# A nanobody against a DUF7253 protein

A loop proline, flanked by a tyrosine and an arginine, is the landmark of this site on the target, a DUF7253 domain-containing protein from Eubacteriales. The binder is a nanobody (VHH) of 119 residues. Every structure and outcome here is a computer prediction, with nothing measured in a lab.

Target sequence: MGKWFGKVGYGITKEVEPGVYVPEIVEQEHYGDITTSRRRYQTSSNINDELVLSNTISILANPFMTENYSNIRYVEIIGTKWKVTEIEPQYPRFILTTGGVYNGDTPGTTD

Starting nanobody: QLQLVESGGGLVQPGGSLRLSCEASGFTFDDDADYWYRQAPGKQRELVAFIDPDGETGYADSVKGRFTISRDNAKNTVYLQMNSLRPEDTAIYYCAKLSNVGGRWVFYWGKGTPVTVSS

Folding the sequences together gives this model.
Amino acid sequence: MGKWFGKVGYGITKEVEPGVYVPEIVEQEHYGDITTSRRRYQTSSNINDELVLSNTISILANPFMTENYSNIRYVEIIGTKWKVTEIEPQYPRFILTTGGVYNGDTPGTTD
Amino acid sequence: QLQLVESGGGLVQPGGSLRLSCEASGFTFDDDADYWYRQAPGKQRELVAFIDPDGETGYADSVKGRFTISRDNAKNTVYLQMNSLRPEDTAIYYCAKLSNVGGRWVFYWGKGTPVTVSS
């Protein structure tokens, strides 16, 4: 895989009134390296394996991610937002593992 | 005492070049990552370039092909060579270092060096 530059979406809790908190999606751009792996999972004695595609992204830490990595919701790869299922700090990198397509809130979805 | 000091900023015409330096002192951890950020008036601080401990580099799209980050470990100094400068490159440039101190990973910041690109 190769160099990656893209968006990471964070679910940040924002106080909109005293004592009233709502989630807000904040996107930040990050640098890293991406690896796509195919993994066969055998979950039963069936002969049919489930083929799962996942990406592992080694993101260079920045101040925002260092403070907010537990709030990461998705990573954008070539126009598609993917859920982040695992986050492992391995400084100066954060290792993110993706799952399925993310269909939640994004910035600018209000009209 | 841990310190980062930028130098090399100034006033330059569009199309010109500057070389920024960031001298680090007091850091004892060799696996640090080094960064250049910039902040224009009224804007958020943004990443310009980075160099990781393995020497891999990356750049913001707005500066790719014009800026080059490098590091001289013998001098504890990180450089940013800025070529083909544009008015939109006007900002205060900060170096930063991610380093482990006392078992914690912490970002350290320089004071900043102003760069003005004006015709």

Residues are numbered sequentially along each chain, not by an antibody scheme. At the start, the landmark proline, target P92, meets binder A33, P53 and L98. Its neighbours are target Y91, which lies against binder W105, and target R93, which forms salt bridges with binder D52 and E56. The site also includes target K3, Y31 and the stretch from L60 to P63.

Each candidate carries one edit to the binder and is compared with the baseline, the best design so far.

## The CDRs over the target's loops and strands

Problem: What does Y35L, in CDR1, do to the complex?

Solution: Y35L is predicted to destabilize it severely. The tyrosine rests against target L60 and A61 and hydrogen-bonds to the A61 backbone, whereas the leucine variant has no reliable placement on the target. Leucine is shorter and lacks a hydroxyl, so both reach and hydrogen bonding may matter.

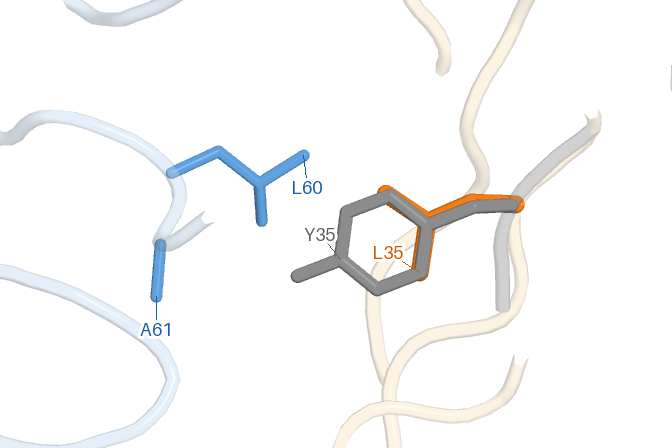
Y35L is laid onto the earlier design's pose, with the old side chain in gray, the new one in orange and target L60 and A61 in blue. Throughout, dashed lines are the polar contacts of just the one model drawn; the discussion ignores those that don't recur across predictions.

Problem: How does V101P, in CDR3, compare with the baseline?

Solution: V101P scores above it and is carried forward. Neither valine nor proline keeps a steady contact with the target, so contacts do not explain the gain. Proline restricts the backbone and might favor a useful loop shape.

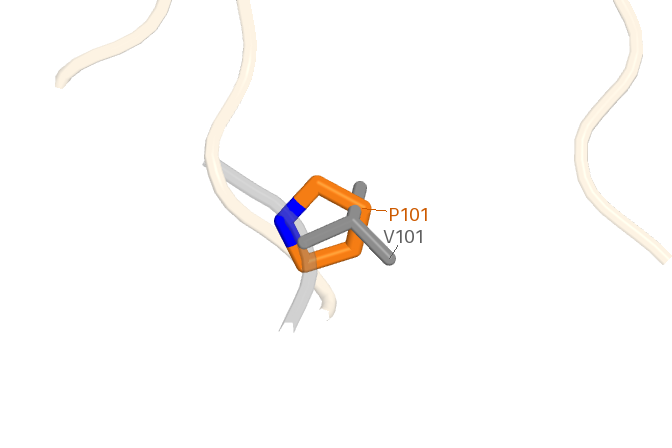
V101P is shown with no target residue close enough to draw.

Problem: What follows from F50W, a change of aromatic ring in CDR2?

Solution: Predicted affinity rises, and F50W joins the baseline. Just before the edit, the phenylalanine contacts only target L60, although it also met Y31 in the starting design. Tryptophan lies against both, suggesting that its broader ring spans this hydrophobic patch better.

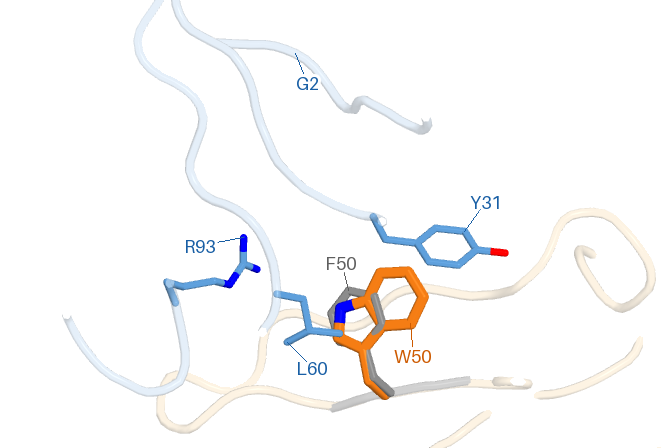
F50W is shown with target G2, Y31, L60 and R93.

Problem: How does W105I fare in CDR3?

Solution: W105I scores far below the baseline. The tryptophan sits against target Y91, and with isoleucine the binding arrangement becomes uncertain. A branched aliphatic side chain is probably a poor substitute for a flat ring beside that tyrosine.

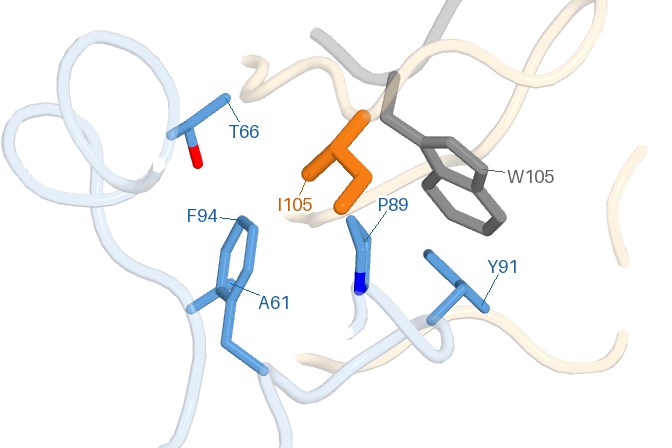
W105I is shown with target A61, T66, P89, Y91 and F94.

Problem: What happens when Y35R brings a positive charge to CDR1?

Solution: Predicted affinity falls sharply. The baseline tyrosine touches target L60 and bonds to the backbone of A61, but no dependable complex emerges with arginine. Although arginine can donate hydrogen bonds, its flexible, charged side chain seems ill suited to this nonpolar spot.

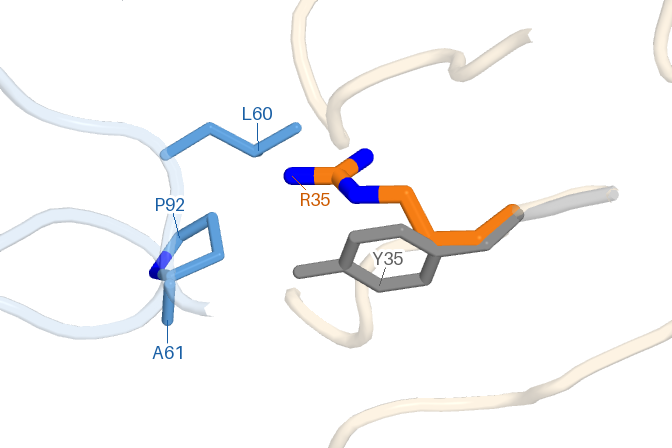
Y35R is laid onto the earlier design's pose beside target L60, A61 and P92.

Problem: What is the effect of L98K in CDR3?

Solution: L98K is expected to reduce affinity greatly. Leucine makes a hydrophobic contact with the ring of target P92, while the lysine variant cannot be placed with confidence. The likely cost is burying a charge against a surface that cannot compensate for it.

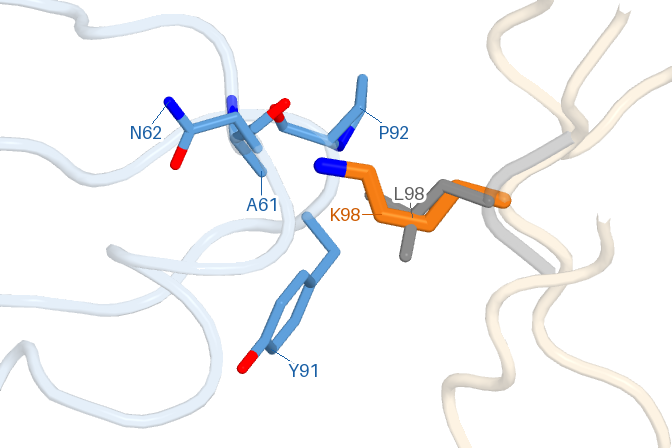
L98K is laid onto the earlier design's pose beside target A61, N62, Y91 and P92.

## The far end of CDR2

Problem: What comes of trimming a side chain with Y59A?

Solution: Y59A scores about level with the baseline and is not kept. The tyrosine only grazes target Y31, and alanine makes no lasting contact. The ring apparently contributes little to the interface.

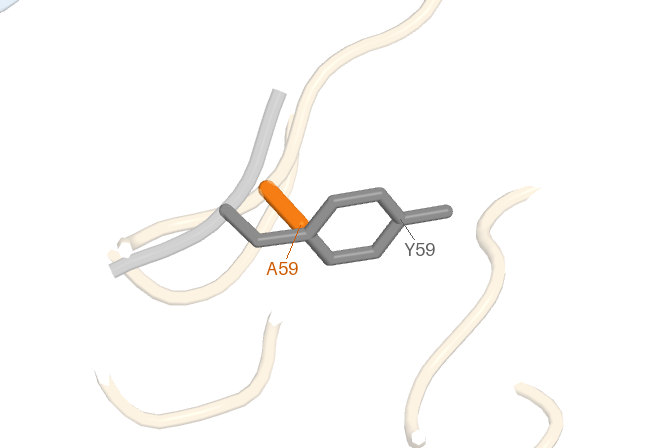
Y59A is shown with no target residue near enough to draw.

Problem: How does the complex respond to the negative charge of T57E?

Solution: Predicted affinity hardly moves, and the baseline stands. Threonine brushes target K3, but glutamate forms no steady contact with that lysine or any other target residue. An opposite charge nearby does not guarantee a salt bridge.

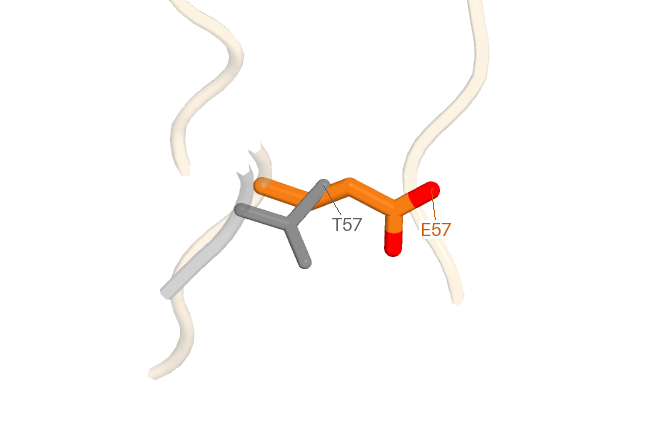
T57E is shown with no target residue within drawing range.

## The stretch from target L60 to P63

Problem: Where does F107M, in CDR3, rank?

Solution: F107M scores far below the baseline. Phenylalanine covers target A61, N62 and P63, and the methionine variant finds no convincing fit. Methionine is also hydrophobic, so the ring's rigid, flat shape may be what counts.

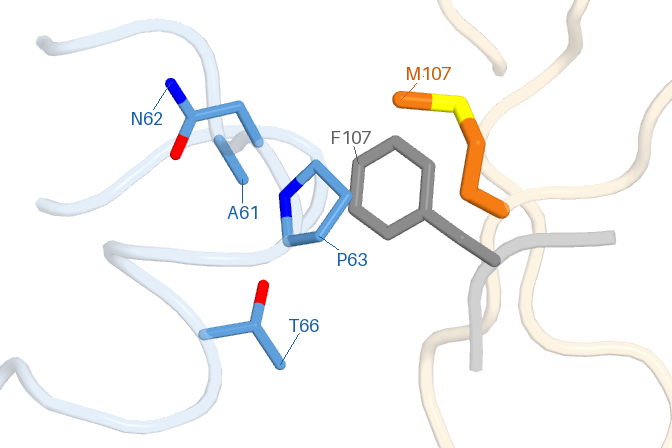
F107M is shown with target A61, N62, P63 and T66.

Problem: What does F107V do at the same position?

Solution: F107V is predicted to destabilize the complex greatly. With valine replacing the ring that lies along target A61 to P63, the nanobody's position is unresolved. Valine is probably too short to cover this loop.

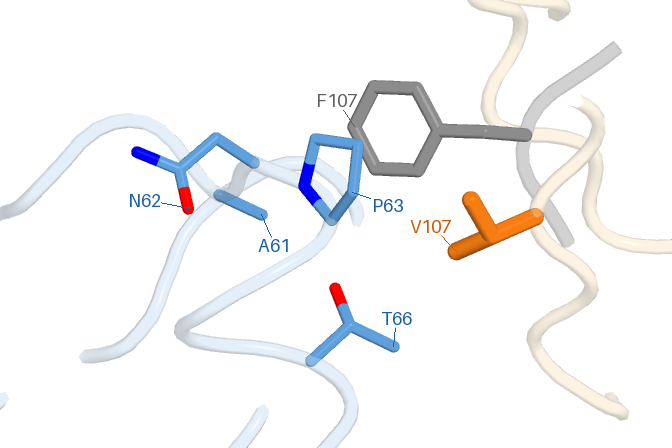
F107V is shown with target A61, N62, P63 and T66.

Problem: How does Y35E, an acidic edit in CDR1, turn out?

Solution: Predicted affinity falls steeply. Tyrosine contacts target L60 and the A61 backbone, whereas glutamate yields no trustworthy model of the complex. A carboxylate is costly to remove from water and presumably cannot replace the ring's packing.

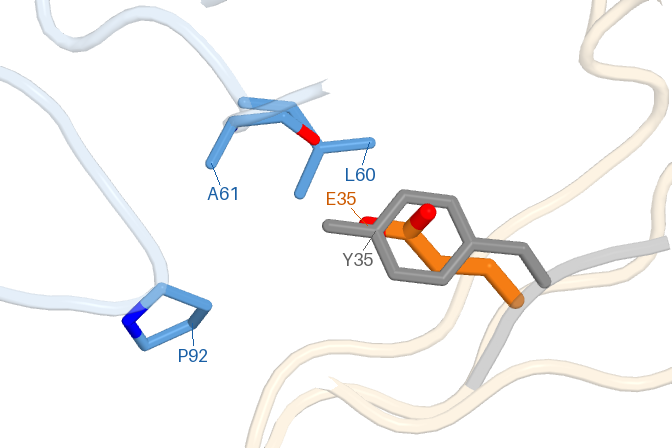
Y35E is shown with target L60, A61 and P92.

Problem: What is the result of W50L in CDR2?

Solution: W50L is expected to reduce affinity by a wide margin. Tryptophan bridges target Y31 and L60, and the leucine variant has no well-defined docking. The order of tryptophan, then phenylalanine, then leucine suggests that this patch rewards a broad aromatic surface.

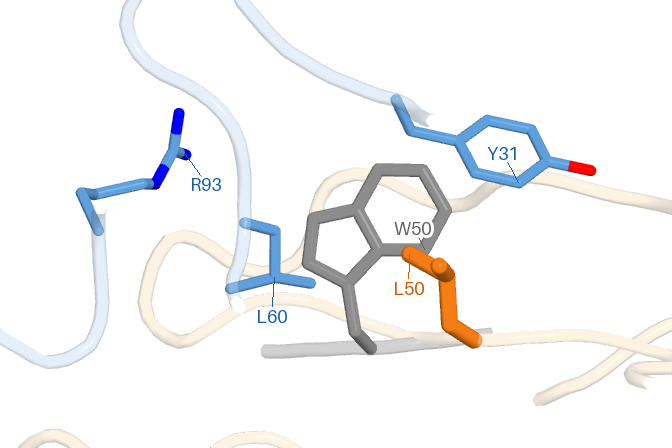
W50L is shown with target Y31, L60 and R93.

## Opposite the target's tyrosines

Problem: How does Y59L, in CDR2, affect the prediction?

Solution: Y59L leaves predicted affinity essentially unchanged and is not adopted. Like tyrosine, leucine only skims target Y31. Together with the alanine candidate, this points to a tolerant position at the rim.

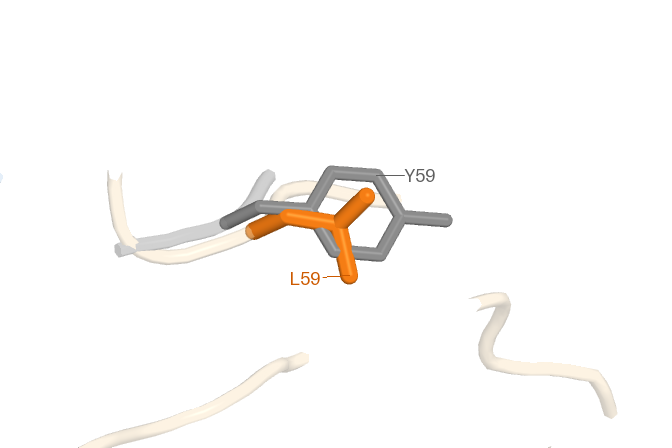
Y59L is shown with no target residue close enough to draw.

Problem: What does W105H do in CDR3?

Solution: W105H scores about the same as the baseline, so tryptophan stays. Histidine preserves the contact with target Y91. Since isoleucine fares so much worse, an aromatic ring appears to matter more here than size.

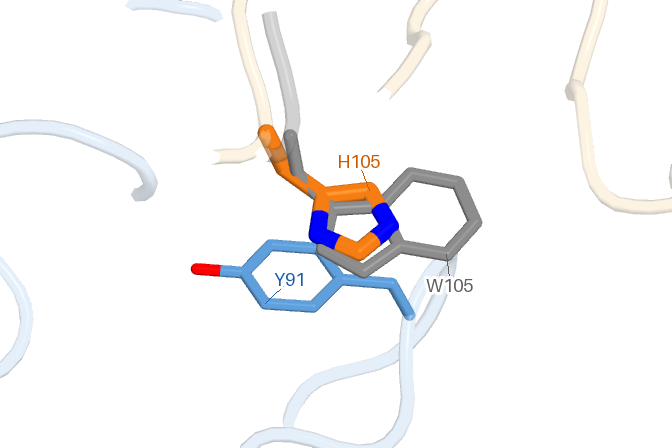
W105H is shown with target Y91.

## Around target L60 and the loop prolines

Problem: How does Y35M fare in CDR1?

Solution: Y35M scores below the baseline. Methionine keeps the contact with target L60 but loses the hydrogen bond to the A61 backbone. The drop is smaller than with leucine, arginine or glutamate, perhaps because a flexible, uncharged chain can reproduce part of the tyrosine's packing.

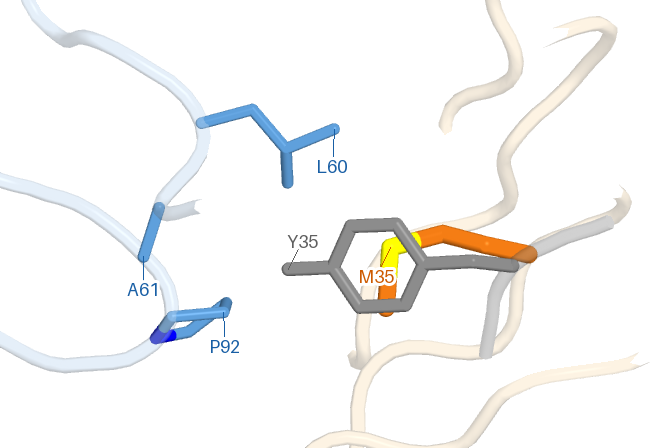
Y35M is shown with target L60, A61 and P92.

Problem: What happens when D52L exchanges an acid for a hydrophobic side chain in CDR2?

Solution: D52L is predicted to stabilize the complex and enters the baseline. Aspartate forms a salt bridge with target R93, whereas leucine settles against target P92. Binder E56 also regains the salt bridge with R93 that it had in the starting design. The benefit may come from covering the proline while the arginine still has a partner.

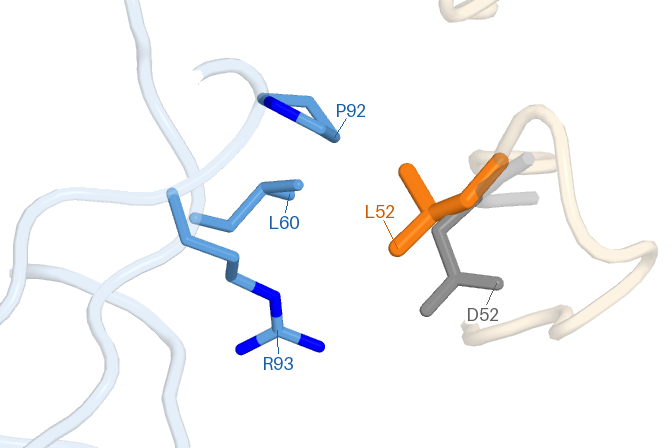
D52L is shown with target L60, P92 and R93.

Problem: With binder L52 in place, what does F107M do?

Solution: Predicted affinity again falls sharply. The phenylalanine still lies over target A61, N62 and P63, and methionine again leaves the complex without a reliable geometry. The CDR2 edit does not seem to relax the preference for a ring here.

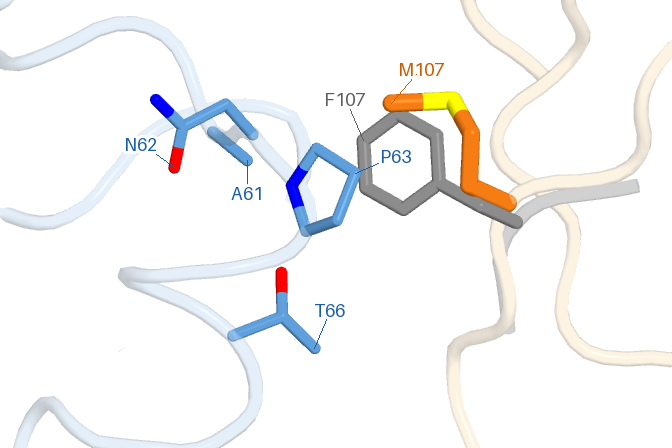
F107M is drawn beside target A61, N62, P63 and T66.

## The whole interface

The best design overall is V101P/F50W/D52L. It scores far above the starting nanobody, and its interface is predicted with confidence.

Final sequence: QLQLVESGGGLVQPGGSLRLSCEASGFTFDDDADYWYRQAPGKQRELVAWILPDGETGYADSVKGRFTISRDNAKNTVYLQMNSLRPEDTAIYYCAKLSNPGGRWVFYWGKGTPVTVSS

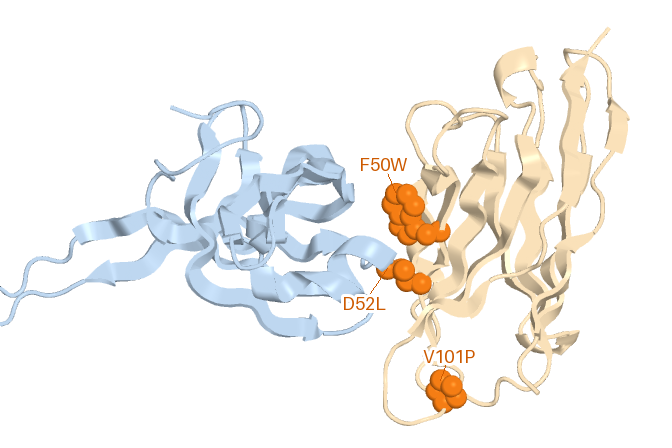
The final complex is shown with the target in pale blue, the binder in pale orange and the side chains that differ from the start as orange spheres.

The predictions favor a largely aromatic, hydrophobic binding face. Binder position 35 does best with tyrosine, which meets target L60 and hydrogen-bonds to the A61 backbone. Position 50 prefers tryptophan across target Y31 and L60, and position 107 prefers phenylalanine along target A61 to P63. Position 105 favors a ring against target Y91, with either tryptophan or histidine serving.

Around target P92, the models favor leucines at binder positions 52 and 98, while binder E56 pairs with target K3 and R93. Proline is preferred to valine at binder position 101 despite making no steady contact, and positions 57 and 59 are indifferent to the edits tried.

The predictions argue against charges at binder position 35, lysine at 98, and non-aromatic replacements for the rings at 35, 50, 105 and 107, even hydrophobic ones.